The starting design was a 68-residue helical minibinder directed at a DUF427 domain-containing protein from an unclassified Salinisphaera. Every structure and outcome described here was computed rather than measured.

Target sequence: MPDAELQVDQTLTDTGRITLSPIAAVIHVQCGGEAIARSEQALELRETGYPPVIYVPIADVQPGVLGHNPATSHCPFKGDARYYDVTVGEQALPNAAWHYPDPRPELAAIANCVAFYPDPIVIWRE

Starting binder sequence: GLMPYERILFAAAELFEEWARRGIFPEEELRRNLRALEAIEPEIRSADPPAQALFDQQVRKYREALAQ

A model of the two together, with the target as the first chain:
């Protein structure tokens, strides 16, 4: 039974409202068959009342995909979000990704990560 | 704590899932909750992405159910 202990919860953060955990899988982000990201270092953020969100390191996103977007928002539990347009192949998806560059301290692990709105973006586990 | 719009958003989502489990969608309740969702839209549009995504999903679900 020693291998069963290796599957113990590896939650990095649990604030009650938010849990943040590593994903022990390769995460693929794609649109229209074109790759946006591939990551072995993705994180899952669960927040009370919301579906889970997958955060991938920005370094694992294909060059040229994330474009400047002036939109911002604020969440008192996570921080100030910045937004990106996503361009991949012939797809131009305004405001389709977000990032907390200076998140609350308990969420420091997502500071260099980006998340994507699904549909038409597809996120899947290998 | 909850954000002010989360009370309406989560209640609408939770009730929709309960109605889906029962297979019964009460028309007057659907209309009432859709109006409540539409009333929080200005707050949602300045909220963070998960709130916007859940809101859009719920409004779509409610509208589709009413179109039956």

The binder gathered around target Y50, which was contacted by E6 and F10 from helix 1 and by P50, A51 and L54 from helix 3. Binder G1 and E6 engaged target R17, and binder M3 lay against target P76 and F77. Binder D48 formed a salt bridge with target K78, while binder P49 and A53 rested on neighboring aromatic side chains. Edited positions below always refer to the binder.

The first variant changed P to V at position 49, where the proline at the start of helix 3 lay against target Y83 and W98. The predicted outcome for engagement of the target was a large loss. No reliable binding arrangement emerged. Valine is also nonpolar, so the proline's compact ring and fixed backbone probably mattered.

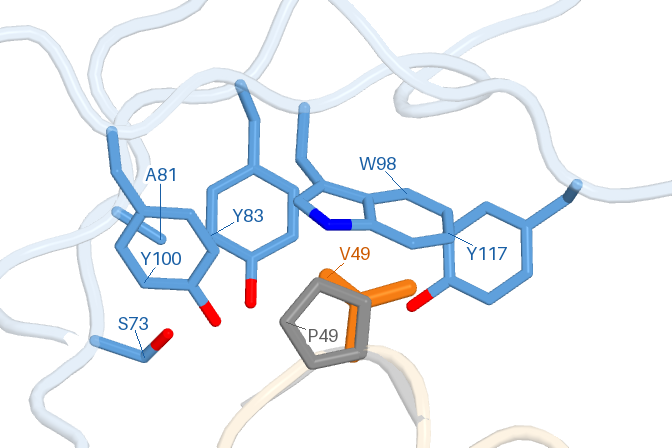
P to V at position 49, overlaid on the earlier pose near target Y83 and W98, with the old side chain gray, the new one orange and target residues blue. Only one of the repeated predictions is pictured each time, with dashes for its possible hydrogen bonds; the text follows the consensus of the predictions, so the two can differ.

Next came M to F at position 3, whose methionine touched the target loop residues P76 and F77. This variant was predicted to bind far more weakly than the starting design. Its placement was uncertain, and a rigid aromatic ring may fit this patch less readily than an aliphatic chain.

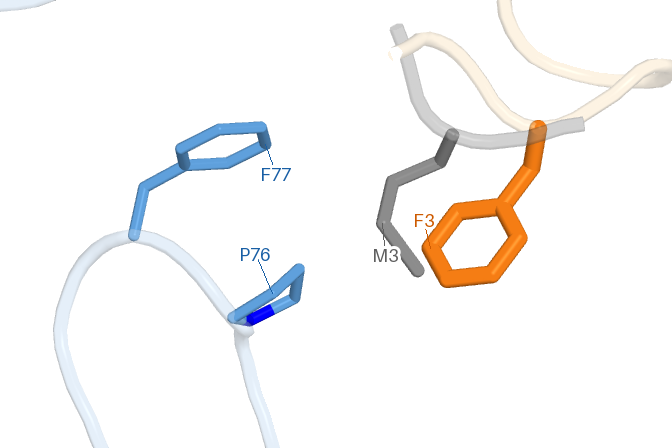
M to F at position 3, beside target P76 and F77.

Another variant changed P to L at position 49, again replacing the ring that met target Y83 and W98. Its modelled association was strongly disfavored relative to the starting design. It had no dependable pose, suggesting that extra hydrophobic bulk could not substitute for proline's shape.

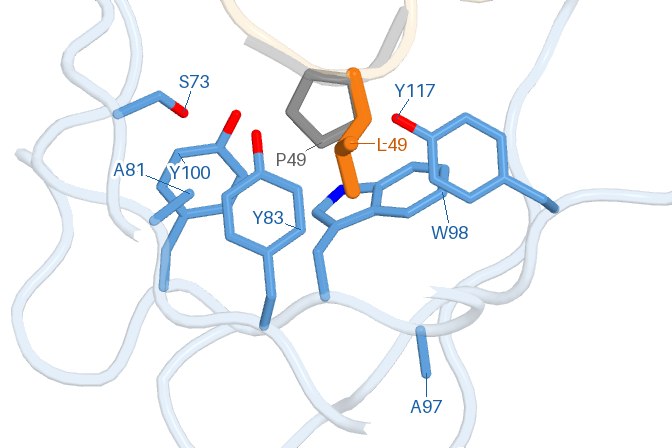
P to L at position 49, overlaid on the earlier pose near target Y83 and W98.

M to L at position 3 was combined with S to K at position 46. The methionine had contacted target P76 and F77, while the serine in helix 2 only grazed target S73 and H74. With these edits, the binder appeared in the predictions to bind more tightly, and it became the best design so far. Each new residue kept the same partners as the old one. Leucine may sit more snugly on the nonpolar patch, and lysine generally favors helices more than serine does, but neither edit was tested alone.

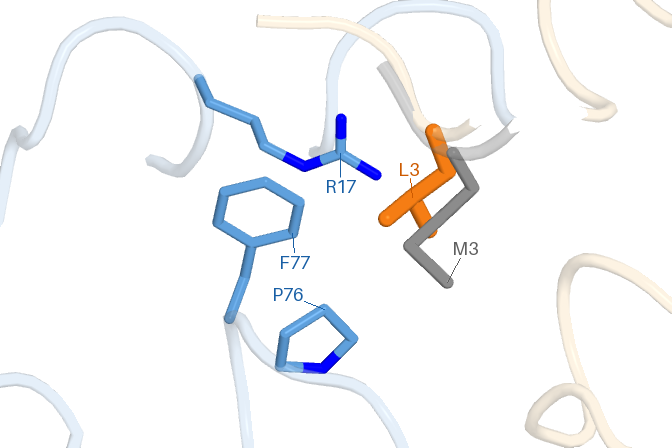
M to L at position 3, with target R17, P76 and F77.

On that background, E to R at position 6 was paired with Q to F at position 58. The glutamate had formed a salt bridge with target R17 and both hydrogen bonded to and rested against target Y50; the glutamine had no persistent target contact. The computed outcome was a large loss, with no trustworthy pose. Placing a positive charge beside target R17 was a plausible cause, although the phenylalanine could have contributed.

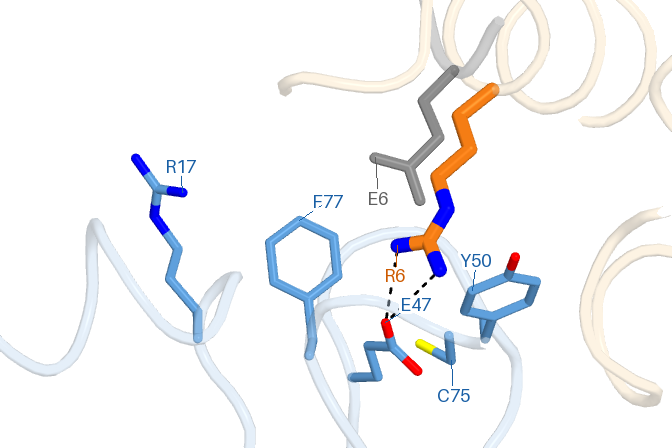
E to R at position 6, near target R17, E47 and Y50.

A to G at position 53 removed a helix 3 methyl group that leaned on target Y117. The variant was predicted to bind more tightly and replaced the best design so far. The glycine scarcely reached Y117, but binder P49 gained a backbone hydrogen bond to that tyrosine and a contact with target A81. Although glycine usually destabilizes helices, removing the methyl group may have let this one settle closer to the target.

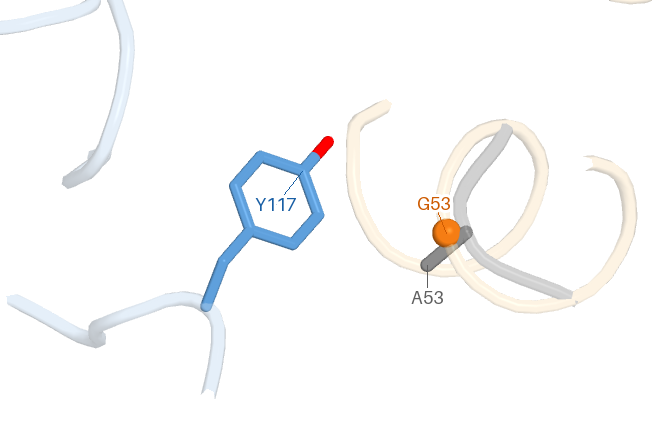
A to G at position 53, beside target Y117.

With glycine 53 retained, P to D at position 49 was tried alongside L to I at position 54. The proline now contacted target A81, Y83, W98 and Y117, and the leucine lay on target Y50. Predicted association was strongly disfavored relative to the best design so far. The binder could not be placed with confidence. A carboxylate would be costly to bury among aromatic rings, and isoleucine's branching near the backbone may have added to the problem.

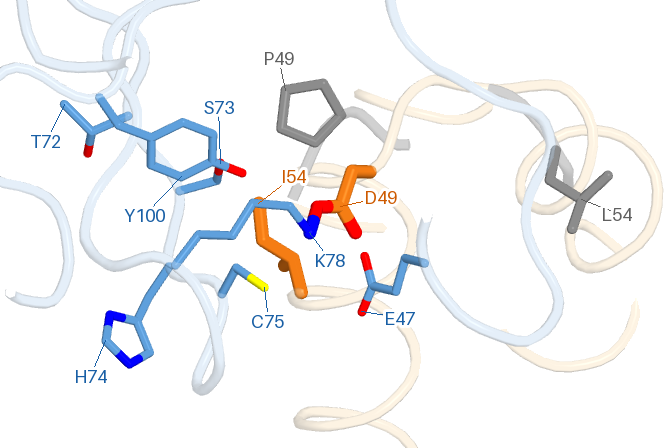
P to D at position 49 and L to I at position 54, with target residues including S73, H74, K78 and Y100.

L to A at position 9 shortened a helix 1 side chain that only brushed target Y50. With this edit, the modelled binder appeared to bind less tightly. The alanine made no lasting target contact, and binder E6 now lay close to the similarly charged target E47. The leucine may have helped position helix 1 despite its small direct contribution.

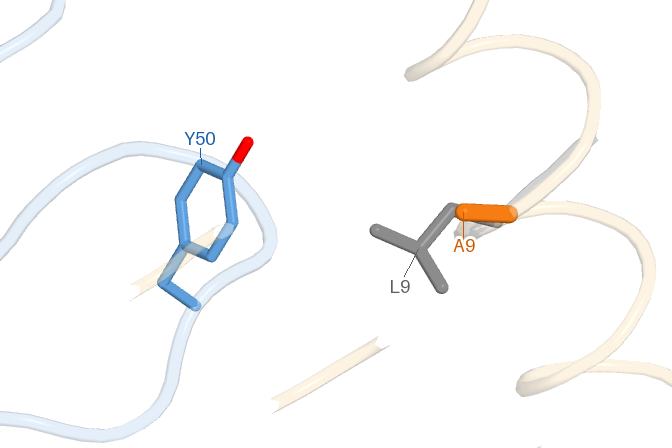
L to A at position 9, beside target Y50.

F to S at position 10 was made together with L to V at position 54. The phenylalanine had covered target T48, G49 and Y50, and the leucine had also met Y50. The predicted result was a large loss. Valine still reached Y50, and binder K46 gained a backbone-to-backbone hydrogen bond with target H74, but serine had no stable contact. Losing the aromatic surface was the likelier cause, though the edits were not separated.

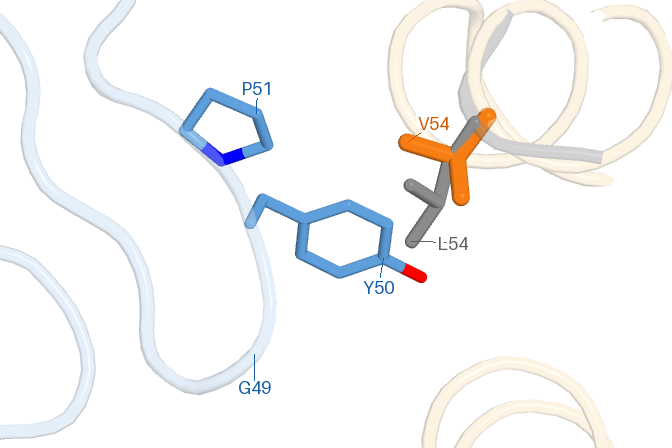
L to V at position 54, with target G49, Y50 and P51.

Y to N at position 5 accompanied L to E at position 54. The tyrosine had lightly touched target Y50, whereas the leucine sat firmly against it. This variant was expected to bind far more weakly than the best design so far, and no convincing pose was found. A charge in place of the nonpolar contact at position 54 could account for this, as could some loss of support from the tyrosine.

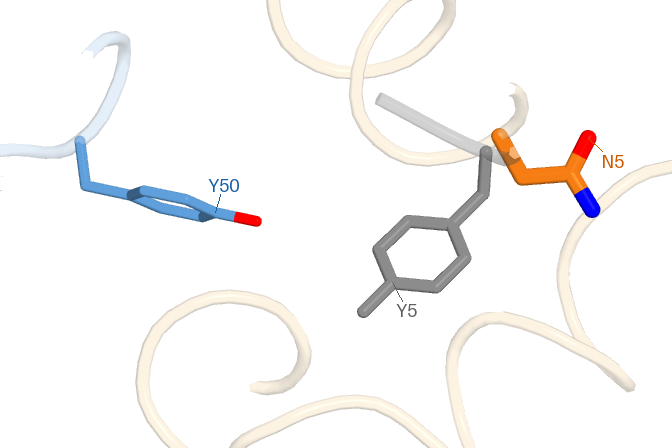
Y to N at position 5, overlaid on the earlier pose near target Y50.

A to L at position 47 enlarged a loop residue that skimmed target S73, H74 and Y83. Its predicted association was on par with the best design so far, and the edit was not kept. Leucine made the same marginal contacts, although binder D48 was no longer close to the negative charge of target E47. The added bulk apparently found little to pack against.

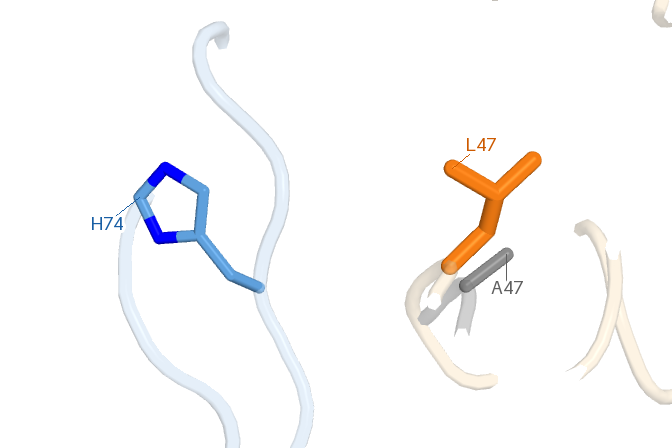
A to L at position 47, beside target H74.

E to D at position 6 was combined with P to Y at position 49. The glutamate had linked target R17 and Y50, and the proline had nestled among target A81, Y83, W98 and Y117. The binder appeared in the models to bind much less tightly, and its position was unresolved. Aspartate might be too short to serve both partners, and tyrosine too large for the proline's site.

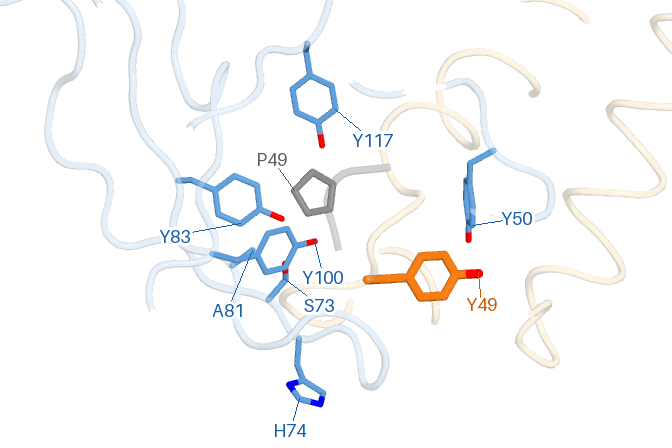
P to Y at position 49, overlaid on the earlier pose near target A81, Y83 and Y117.

K to R at position 46 preserved the charge of a residue only loosely associated with target S73 and H74. The computed outcome was a large loss. No reliable pose remained, and the lysine's slight contacts did not explain this sensitivity.

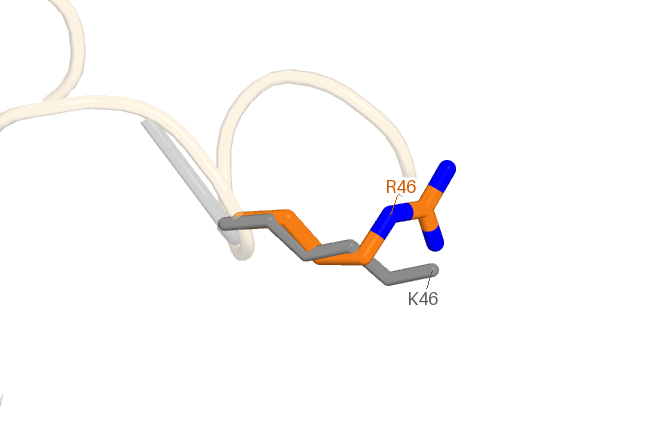
K to R at position 46, overlaid on the earlier pose, with no target residue close enough to be drawn.

F to L at position 10 was paired with P to L at position 49. The phenylalanine had spanned target T48, G49 and Y50, and the proline had contacted target A81, Y83, W98 and Y117. The variant was predicted to bind far more weakly and lacked a well-defined pose. Leucine at position 49 had already been very unfavorable alone, so little could be inferred about leucine at position 10.

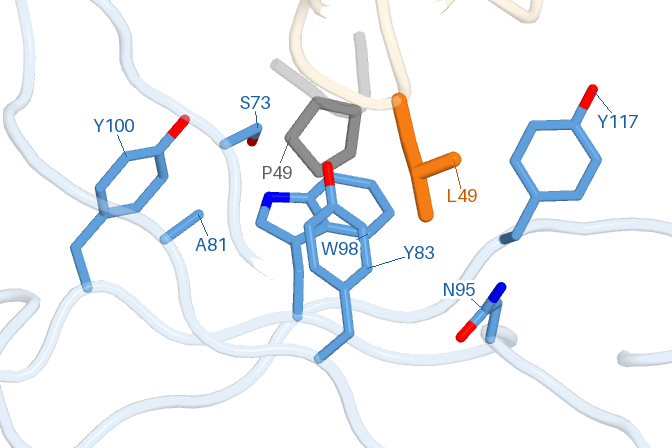
P to L at position 49, among target A81, Y83, W98 and Y117.

A to S at position 47 came with D to N at position 48. The alanine had grazed target S73, H74 and Y83. The aspartate had paired with target K78, hydrogen bonded to Y100 and touched C75, while lying near the target's negative E47. Modelled association was strongly disfavored relative to the best design so far, with no secure placement. The salt bridge may have been worth more than any relief from repulsion, although an effect of the serine could not be excluded.

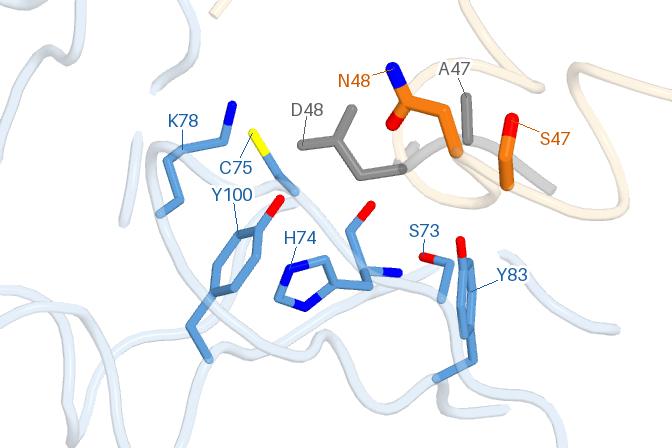
D to N at position 48 and A to S at position 47, overlaid on the earlier pose near target H74, C75, K78 and Y100.

P to F at position 49 was tested with A to D at position 51. The proline had occupied the site lined by target Y83, W98 and Y117, and the alanine had rested on target Y50. With these edits, the binder appeared by prediction to bind much less tightly. Its pose was undetermined. Crowding by phenylalanine and a charge pressed against Y50 were both possible causes.

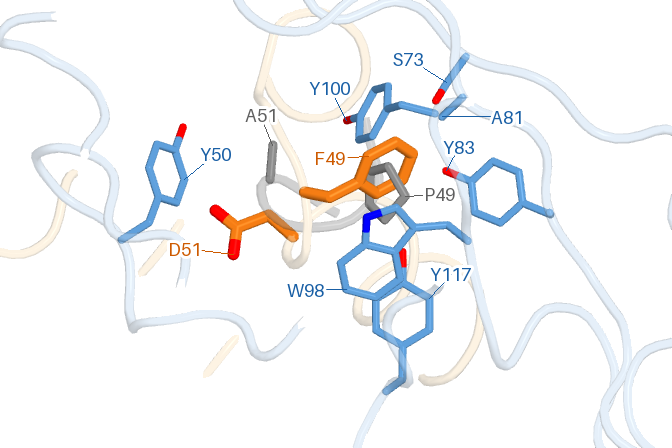
P to F at position 49 and A to D at position 51, with target Y50, Y83, W98 and Y117.

F to N at position 10 replaced the ring lying across target T48, G49 and Y50 with a small amide. The predicted outcome was a large loss. Asparagine retained contact only with G49. Together with the earlier serine variant, this suggested that the target loop needed a broad nonpolar surface over it.

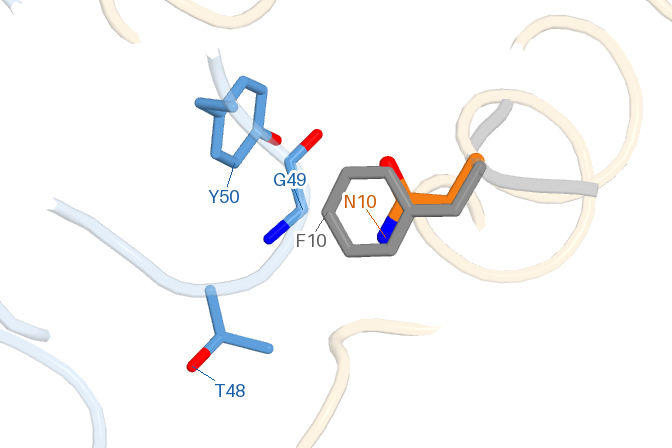
F to N at position 10, with target T48, G49 and Y50.

The best design overall carried M to L at position 3, S to K at position 46 and A to G at position 53. It had a confidently modelled interface and was predicted to bind far better than the starting design.

Final binder sequence: GLLPYERILFAAAELFEEWARRGIFPEEELRRNLRALEAIEPEIRKADPPAQGLFDQQVRKYREALAQ

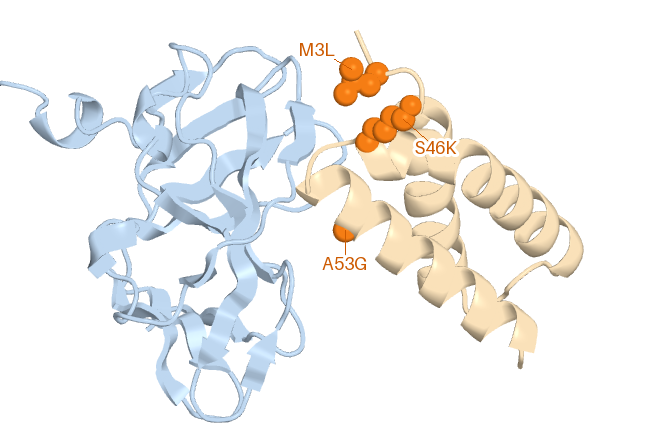
The final complex, with the target pale blue, the binder pale orange and side chains that differ from the start shown as orange spheres.

The predictions favored a binder that surrounded target Y50 with nonpolar side chains: a broad ring at F10, close packing from P50, A51 and L54, and support from L9. They favored proline at position 49 against target Y83 and W98, with glycine at position 53 apparently making room near target Y117. An aliphatic residue at position 3 suited target P76 and F77. Acidic residues at binder positions 6 and 48 complemented target R17 and K78, respectively, although the evidence for keeping them came from paired edits. Position 47 accepted leucine without benefit. The predictions argued against replacing P49, placing phenylalanine at position 3 or arginine at position 46, shrinking L9 or F10, and, less certainly, introducing negative charge at positions 51 and 54 beside target Y50.